Engineer: A tyrosine sits among histidines and a phenylalanine on the sheet of our target, the centromere protein J C-terminal domain-containing protein from Prymnesiophyceae.

The target sequence is: MSRDHGCAVLSANPYFEPLPVEEGRPVLYATGTRKDVLPSGLQTVFFCNGDVKQTATSRRVVYYHAEADTTHVSEPDGTQLYHFPNGQVERHFADGLKEIVFADGSLKVMLPSGEVHEQVGAAGPLGV

The starting minibinder, our first parent sequence, is: MFDFYFSLQKKIGKEDALKFLKEMQEKFKSRLQSDDEGEYRKIVFKTDDYYVIATVELDDDDDDVTLNIIIIKKEE

In silico complex, binder last:
Amino acid sequence: MSRDHGCAVLSANPYFEPLPVEEGRPVLYATGTRKDVLPSGLQTVFFCNGDVKQTATSRRVVYYHAEADTTHVSEPDGTQLYHFPNGQVERHFADGLKEIVFADGSLKVMLPSGEVHEQVGAAGPLGV
Amino acid sequence: MFDFYFSLQKKIGKEDALKFLKEMQEKFKSRLQSDDEGEYRKIVFKTDDYYVIATVELDDDDDDVTLNIIIIKKEE
Repeated sequence: MSRDHGCAVLSANPYFEPLPVEEGRPVLYATGTRKDVLPSGLQTVFFCNGDVKQTATSRRVVYYHAEADTTHVSEPDGTQLYHFPNGQVERHFADGLKEIVFADGSLKVMLPSGEVHEQVGAAGPLGV
Repeated sequence: MFDFYFSLQKKIGKEDALKFLKEMQEKFKSRLQSDDEGEYRKIVFKTDDYYVIATVELDDDDDDVTLNIIIIKKEE
């Protein structure tokens, strides 16, 4: 069922906060789009196309784009993070700084001025 | 063909963000996806070579929003 697929996305994607499992009830309630609101105020929306959106009371938003297999995190301070299928992670900070960590661990930093700095990476875990 | 991922963000006024999404929806005949309250807006449009996602999160408490654009070069 599409509802069970959304729960699998939550557990497999480290950017999402897991939903509590109470009495083995992963069932979600919706009229084509399902929304789960925890007592803490954490909201999780499951779209029919497999997209999942989770909004914390801090206003941190995590959105999984199912067709693109891409995760977008919007932080309360305005920072935007993108995790692409090949493992590339991009951050765009509110002041215009952009940081790209490529799948091979290489780093590219783009300053608000347009100046670019690059570092060939071999450090840290590598994505596949 | 290489896979390229590119992200673009623009901090703009709420009305300007909505106007942009409407214009893109009309220009590319794309379907708008939104959450239950209509506060999250997503438009996807596709070309032969690119898959483009435009999103905005609206909030009654904030006057400025971030328009996010993700561009993915399609793999053959």

Analyst: That tyrosine is the target's Tyr82, facing the binder's Ser7, Asn68 and Ile70. All structures and binding effects here are predictions from computer-generated interfaces, not measurements.

Engineer: In the binder, Tyr40→Thr with Val44→Leu would impair recognition. True?

Analyst: True, predicted recognition falls sharply. On strand 2, Tyr40 lies against the target's Lys53 and Tyr63, while Val44 makes no lasting contact. The variant has no reliable placement, perhaps because threonine cannot cover what the ring does.

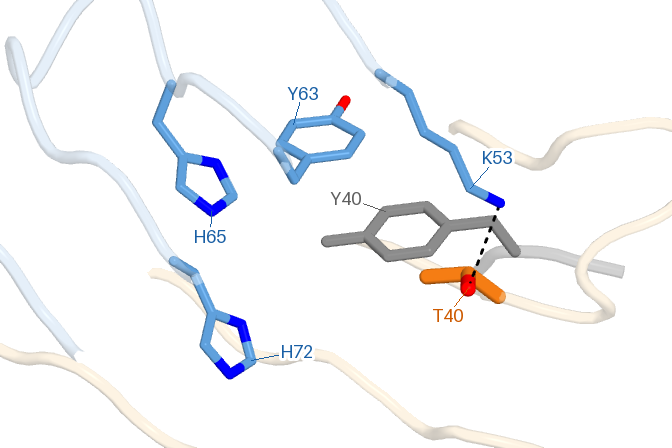
Tyr40→Thr, with the old side chain gray, the new one orange, and target residues Lys53, Tyr63, His65 and His72 blue. In every panel, a dashed line is a polar contact in that particular model; only those that persist from model to model count as bonds in the text.

Engineer: Which binds more tightly, the parent sequence or Ser7→Ala with Gly13→Lys?

Analyst: Neither; the predictions look equivalent. On strand 1, Ala7 still meets the target's Tyr82 but loses serine's hydrogen bonds to target Glu90 and Lys98, suggesting those are dispensable. Binder position 13 stays off the interface.

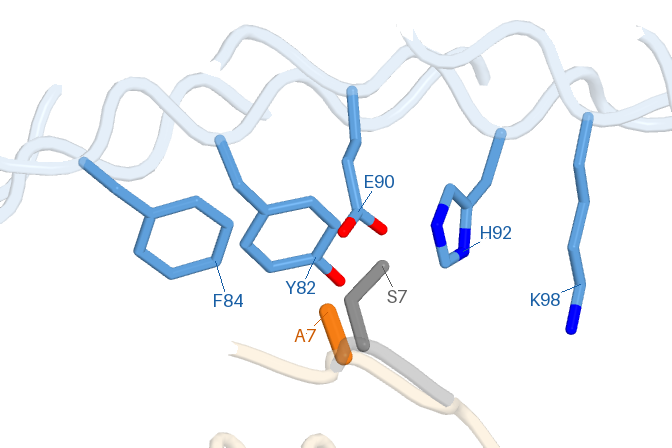
Ser7→Ala beside target Tyr82, Glu90 and Lys98.

Engineer: Could Asp35→Glu with Glu37→Ile boost binding?

Analyst: No, predicted binding drops steeply. These loop acids form salt bridges with the target's Lys53 and Lys35, respectively, and the variant docks unconvincingly. Isoleucine removes a charge, while the longer glutamate may misplace one.

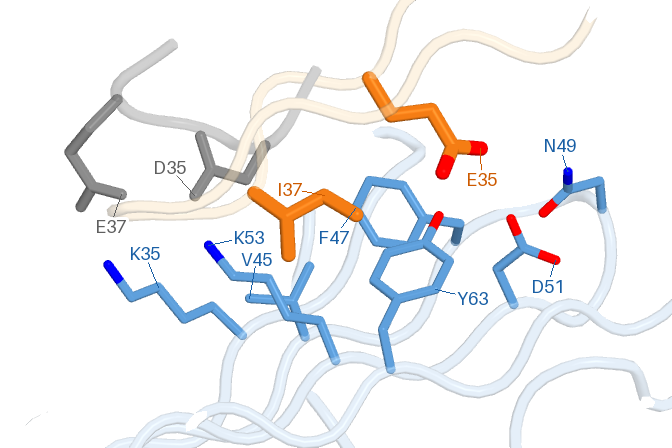
Asp35→Glu and Glu37→Ile, overlaid on the earlier pose, near target Lys35 and Lys53.

Engineer: Do Gln9→Met, Asp36→Phe and Ile72→Leu reduce affinity?

Analyst: Yes, they reduce predicted affinity. Gln9 rests on the target's Gln80 and His92, while the other two barely reach the target. The variant's position is uncertain; hydrophobic replacements at 9 and 36 may suit their polar surroundings poorly.

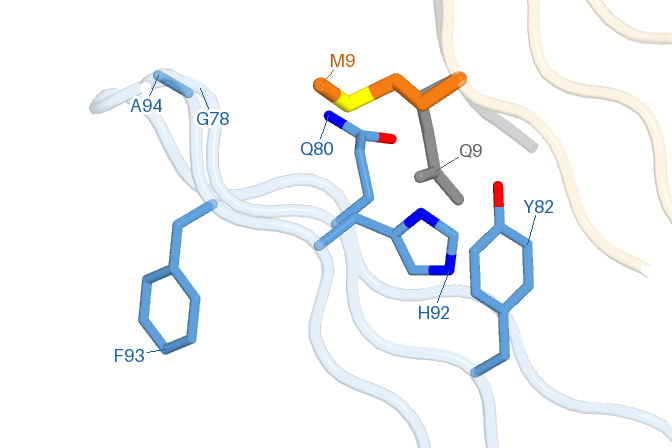
Gln9→Met beside target Gln80, Tyr82 and His92.

Engineer: Tyr5→Asp with Phe6→Trp would impair recognition. Is that so?

Analyst: Yes, modelled recognition declines. Position 5 on strand 1 trades packing against the target's Phe84, Pro85 and Asn86 for a salt bridge to its Lys98. The binder's Trp6 and Ile72 pick up target Phe84, but its Tyr51 loses a hydrogen bond to target Glu67. The gains apparently fail to cover the losses.

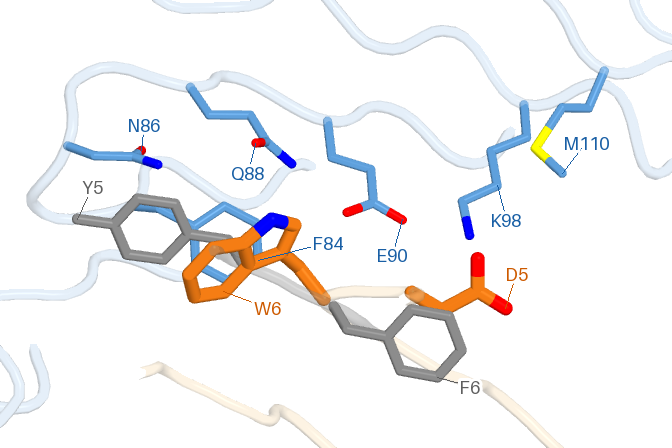
Tyr5→Asp and Phe6→Trp near target Phe84 and Lys98, with the old binder overlaid on the new pose.

Engineer: Compare Tyr40→Val plus Tyr51→Leu with the parent sequence: which binds more tightly?

Analyst: The parent sequence is predicted to. Val40 only grazes the target's Lys53 and leaves its Tyr63. Leu51, on strand 3, still meets target Glu67 and Ala68 but has no hydroxyl for the hydrogen bond. Either loss could matter.

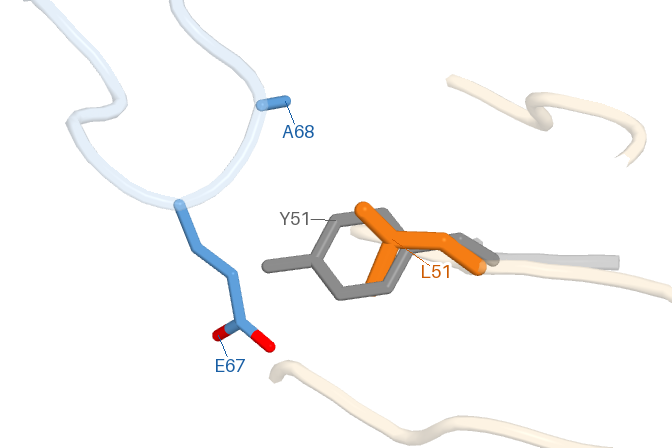
Tyr51→Leu beside target Glu67 and Ala68.

Engineer: Could Asp35→Ser with Asp61→Glu strengthen binding?

Analyst: No, expect much weaker binding. No dependable complex emerges. Since the binder's Asp61 has no regular target partner, the likelier cause is losing the charge that pairs with target Lys53.

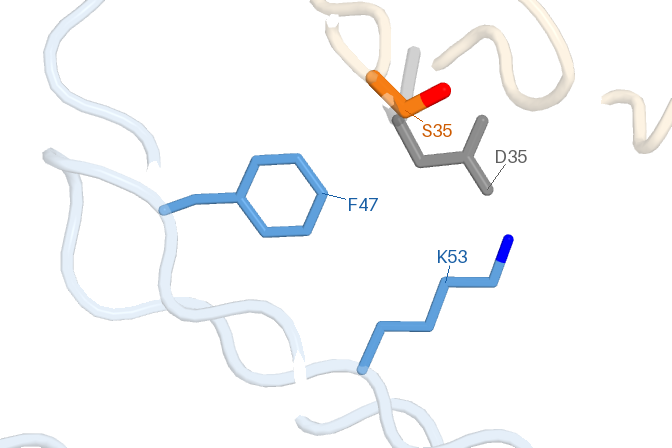
Asp35→Ser beside target Phe47 and Lys53.

Engineer: Do Ser7→Arg and Asn68→Thr lower affinity?

Analyst: Yes, computed affinity falls greatly. Asn68, on strand 4, touches the target's His72 and hydrogen-bonds to its Tyr82, which the binder's Ser7 also meets. The variant finds no clear fit: arginine may crowd this spot, and threonine may fall short of the bond.

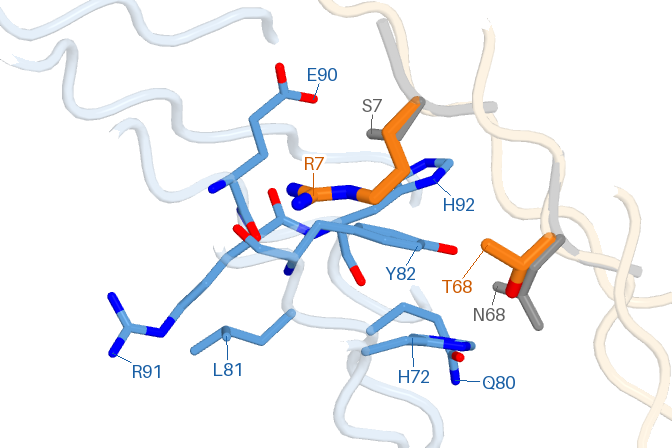
Ser7→Arg and Asn68→Thr, overlaid on the earlier pose, near target His72, Tyr82 and Glu90.

Engineer: Tyr40→Glu, Lys42→Gln and Asp61→Gly would impair recognition. True?

Analyst: True, severely, by prediction. Lys42, on strand 2, pairs with the target's Asp51, lies along its Tyr63 and hydrogen-bonds to its His65. The variant cannot be placed reliably, plausibly because it removes that positive charge and swaps the neighboring ring for an acid.

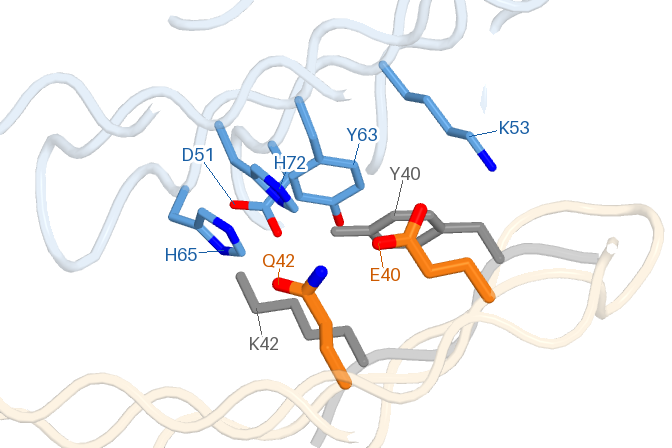
Tyr40→Glu and Lys42→Gln near target Asp51, Lys53, Tyr63 and His65.

Engineer: Which holds tighter, the parent sequence or a variant with Asp36→Gln, Tyr40→Trp and Asn68→Gln?

Analyst: The parent sequence, by a wide predicted margin. There is no trustworthy arrangement to read new contacts from. Larger side chains at 40 and 68 may fit poorly against the target's Tyr63 and Tyr82, despite similar chemistry.

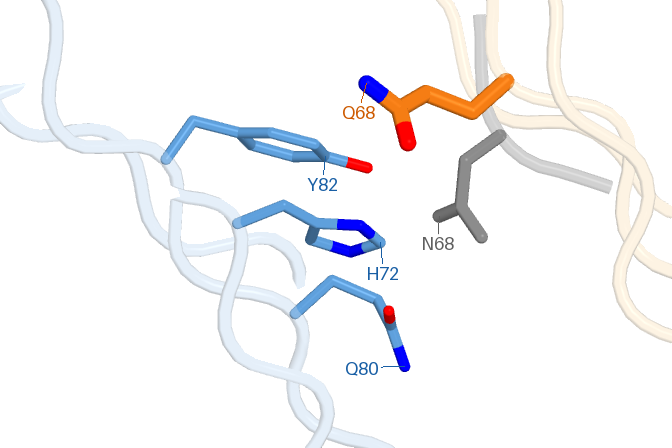
Asn68→Gln beside target His72, Gln80 and Tyr82.

Engineer: Could Leu8→Ser, Gln9→Asn and Asp36→Glu boost binding?

Analyst: Yes, predicted binding improves, and this becomes the parent sequence. Asn9 stays against the target's Gln80 and now hydrogen-bonds to its His92. Where Asp36 only brushes target Lys35, the longer Glu36 lies on target Tyr29 and hydrogen-bonds to target Thr31. Position 8 remains marginal. Better-matched polar reach may explain the gain, though no mutation is isolated.

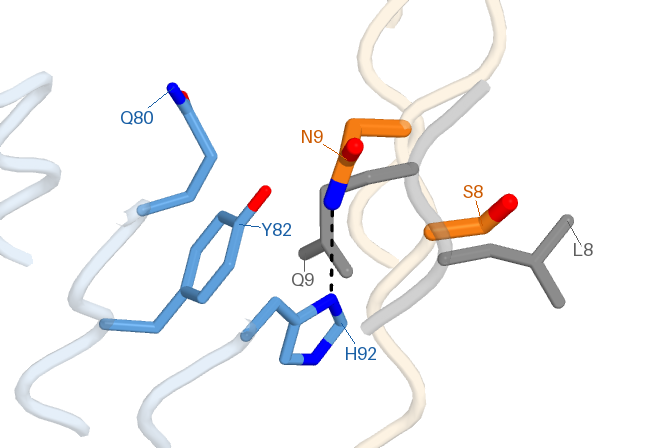
Leu8→Ser and Gln9→Asn near target Gln80, Tyr82 and His92.

Engineer: Do Tyr5→Arg and Glu36→Asp reduce affinity?

Analyst: Yes, modelled affinity drops sharply. Arg5 retains the target's Phe84 and Asn86 but loses its Pro85 and Gln88. Asp36 keeps target Tyr29 but loses the bond to target Thr31. Ring shape and acid length may both count.

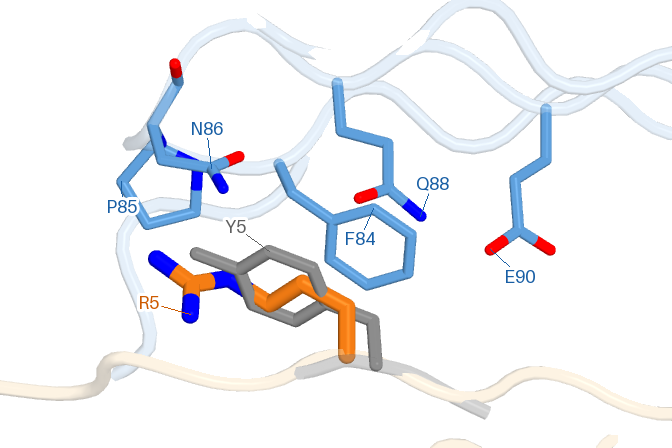
Tyr5→Arg beside target Phe84, Pro85, Asn86 and Gln88.

Engineer: Gln33→Ile, Asp35→Asn and Ile53→Lys would impair recognition. Does that hold?

Analyst: It does; the predicted loss is large. In the loop, Gln33 rests on the target's Phe47 and hydrogen-bonds to its Asn49, Asp51 and Tyr63, bonds an isoleucine side chain cannot make. Asn35 lacks the charge for a salt bridge, and Lys53 puts one where the binder's Ile53 meets target His65. No stable placement appears, and the causes are inseparable.

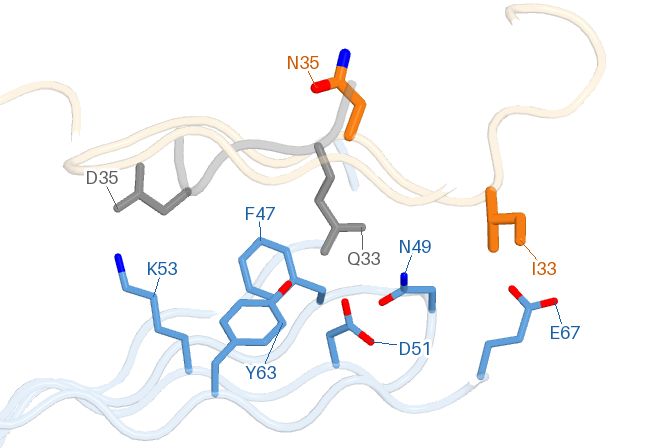
Gln33→Ile and Asp35→Asn, overlaid on the earlier pose, near target Phe47, Asn49, Asp51 and Lys53.

Engineer: How does Glu37→Met with Lys46→Arg compare with the parent sequence?

Analyst: The parent sequence is predicted to bind far more tightly. Arg46 preserves the salt bridge to the target's Glu67, but neutral Met37 merely skims target Lys35. The binder's Glu57 also loses its bridge to target Lys53, so lost charge pairing is a plausible cause.

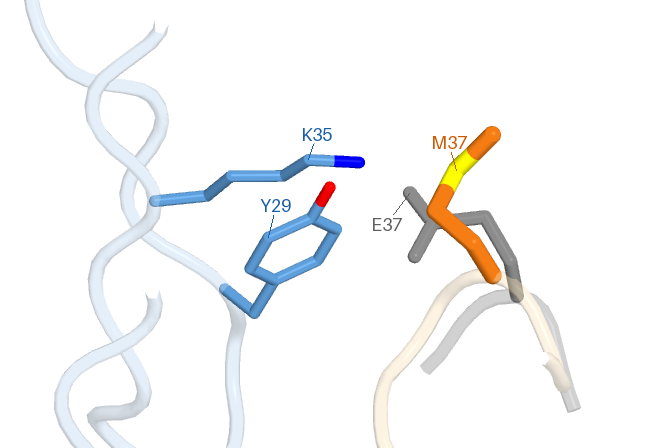
Glu37→Met beside target Tyr29 and Lys35.

Engineer: Could Ser7→Ala with Ile72→Leu strengthen binding?

Analyst: Yes, computed binding improves, making this the parent sequence. Ala7 keeps the target's Tyr82 while giving up bonds to its Glu90 and His92, and the binder's Asn9 gains a hydrogen bond to that tyrosine. On strand 4, Leu72 settles against target Ala68, which isoleucine hardly reaches. Both mutations appear earlier in variants that bring no gain, so context seems to matter.

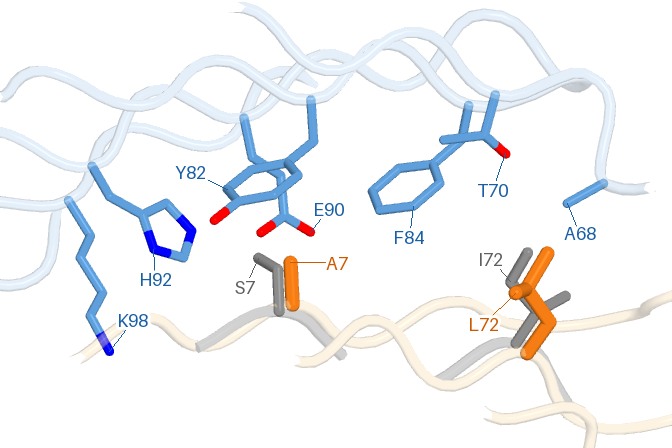
Ser7→Ala and Ile72→Leu near target Ala68, Thr70, Tyr82 and Glu90.

Engineer: Do Tyr5→Phe and Ala54→Leu lower affinity?

Analyst: No, they raise predicted affinity, and both enter the parent sequence. Phe5 covers the target's Phe84, Pro85 and Asn86 as tyrosine does, while position 54 on strand 3 stays clear of the target. The contacts don't explain the gain.

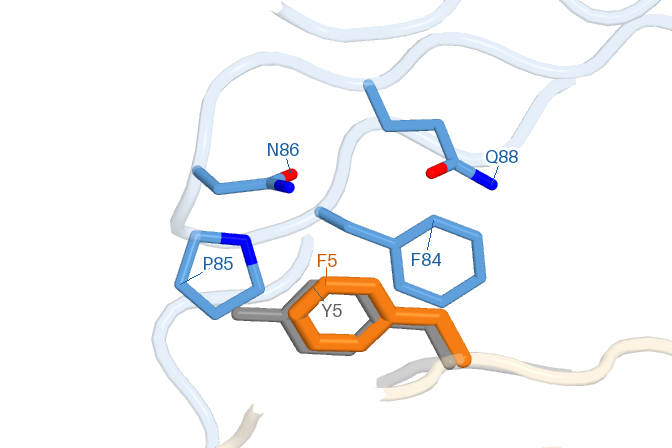
Tyr5→Phe beside target Phe84, Pro85 and Asn86.

Engineer: Glu37→Thr, Glu57→Asp and Ile70→Pro would impair recognition. True?

Analyst: True, predicted recognition suffers badly. They respectively lose the bridge to the target's Lys35, a faint touch on its Ser74 and packing on its Tyr82. The binder shifts, pulling Asn9 off target Gln80 and Tyr82, and Gln33 off target Phe47. Proline, lacking a backbone hydrogen-bond donor, may distort strand 4.

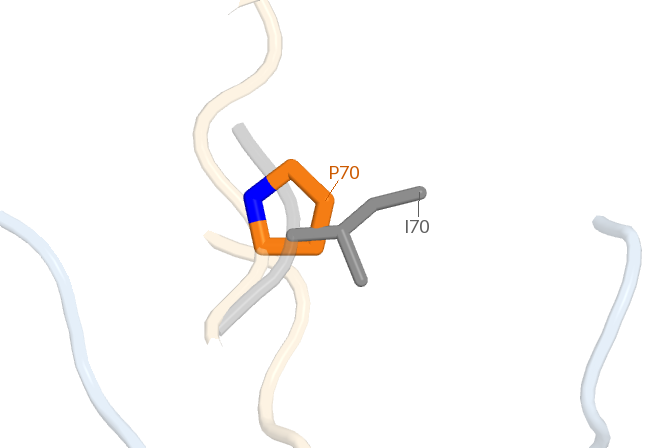
Ile70→Pro, with the old binder overlaid on the new pose and no target residue near enough to draw.

Engineer: Which binds more tightly, the parent sequence or Phe5→Tyr with Thr55→Val?

Analyst: The parent sequence, by far, in the predictions. Tyr5 keeps the ring's contacts and adds the target's Gln88, while position 55 only brushes target His65 either way. These contacts leave the drop unexplained, and neither mutation can be blamed alone.

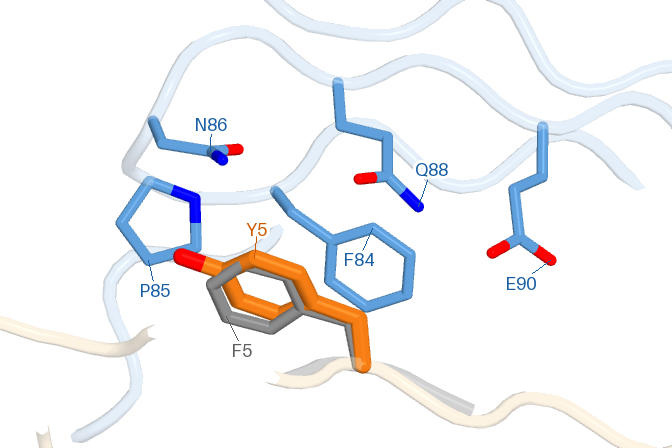
Phe5→Tyr beside target Phe84, Pro85, Asn86 and Gln88.

Engineer: Which design is best overall?

Analyst: The one carrying Tyr5→Phe, Ser7→Ala, Leu8→Ser, Gln9→Asn, Asp36→Glu, Ala54→Leu and Ile72→Leu. It is predicted to bind far better than the start, with a confidently modelled interface.

Its sequence is: MFDFFFASNKKIGKEDALKFLKEMQEKFKSRLQSDEEGEYRKIVFKTDDYYVILTVELDDDDDDVTLNIIILKKEE

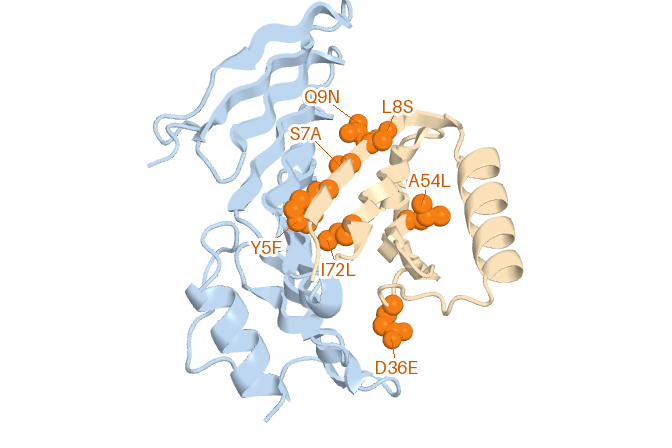
The final complex, with the target pale blue, the binder pale orange and side chains that differ from the start as orange spheres.

Engineer: What does this target want from a binder?

Analyst: Around the target's Tyr82, the predictions favor a binder with small Ala7, hydrogen-bonding Asn9 and Asn68, and hydrophobic Ile70. Nearby, they favor Phe5 against target Phe84 and Pro85, and Leu72 against target Ala68. Around the target's Tyr63 and His65, they favor keeping the binder's polar Gln33, aromatic Tyr40, positive Lys42 and hydrophobic Ile53.

They also favor an acidic binder loop, with Asp35 and Glu37 facing target lysines and Glu36 reaching target Tyr29, while the binder's Lys46 and Tyr51 engage target Glu67. Because mutations come in groups, individual roles are inferences, but the predictions argue against neutralizing that loop, replacing Tyr40 or Asn68, or placing a charge at 5, a bulky residue at 7 or proline at 70.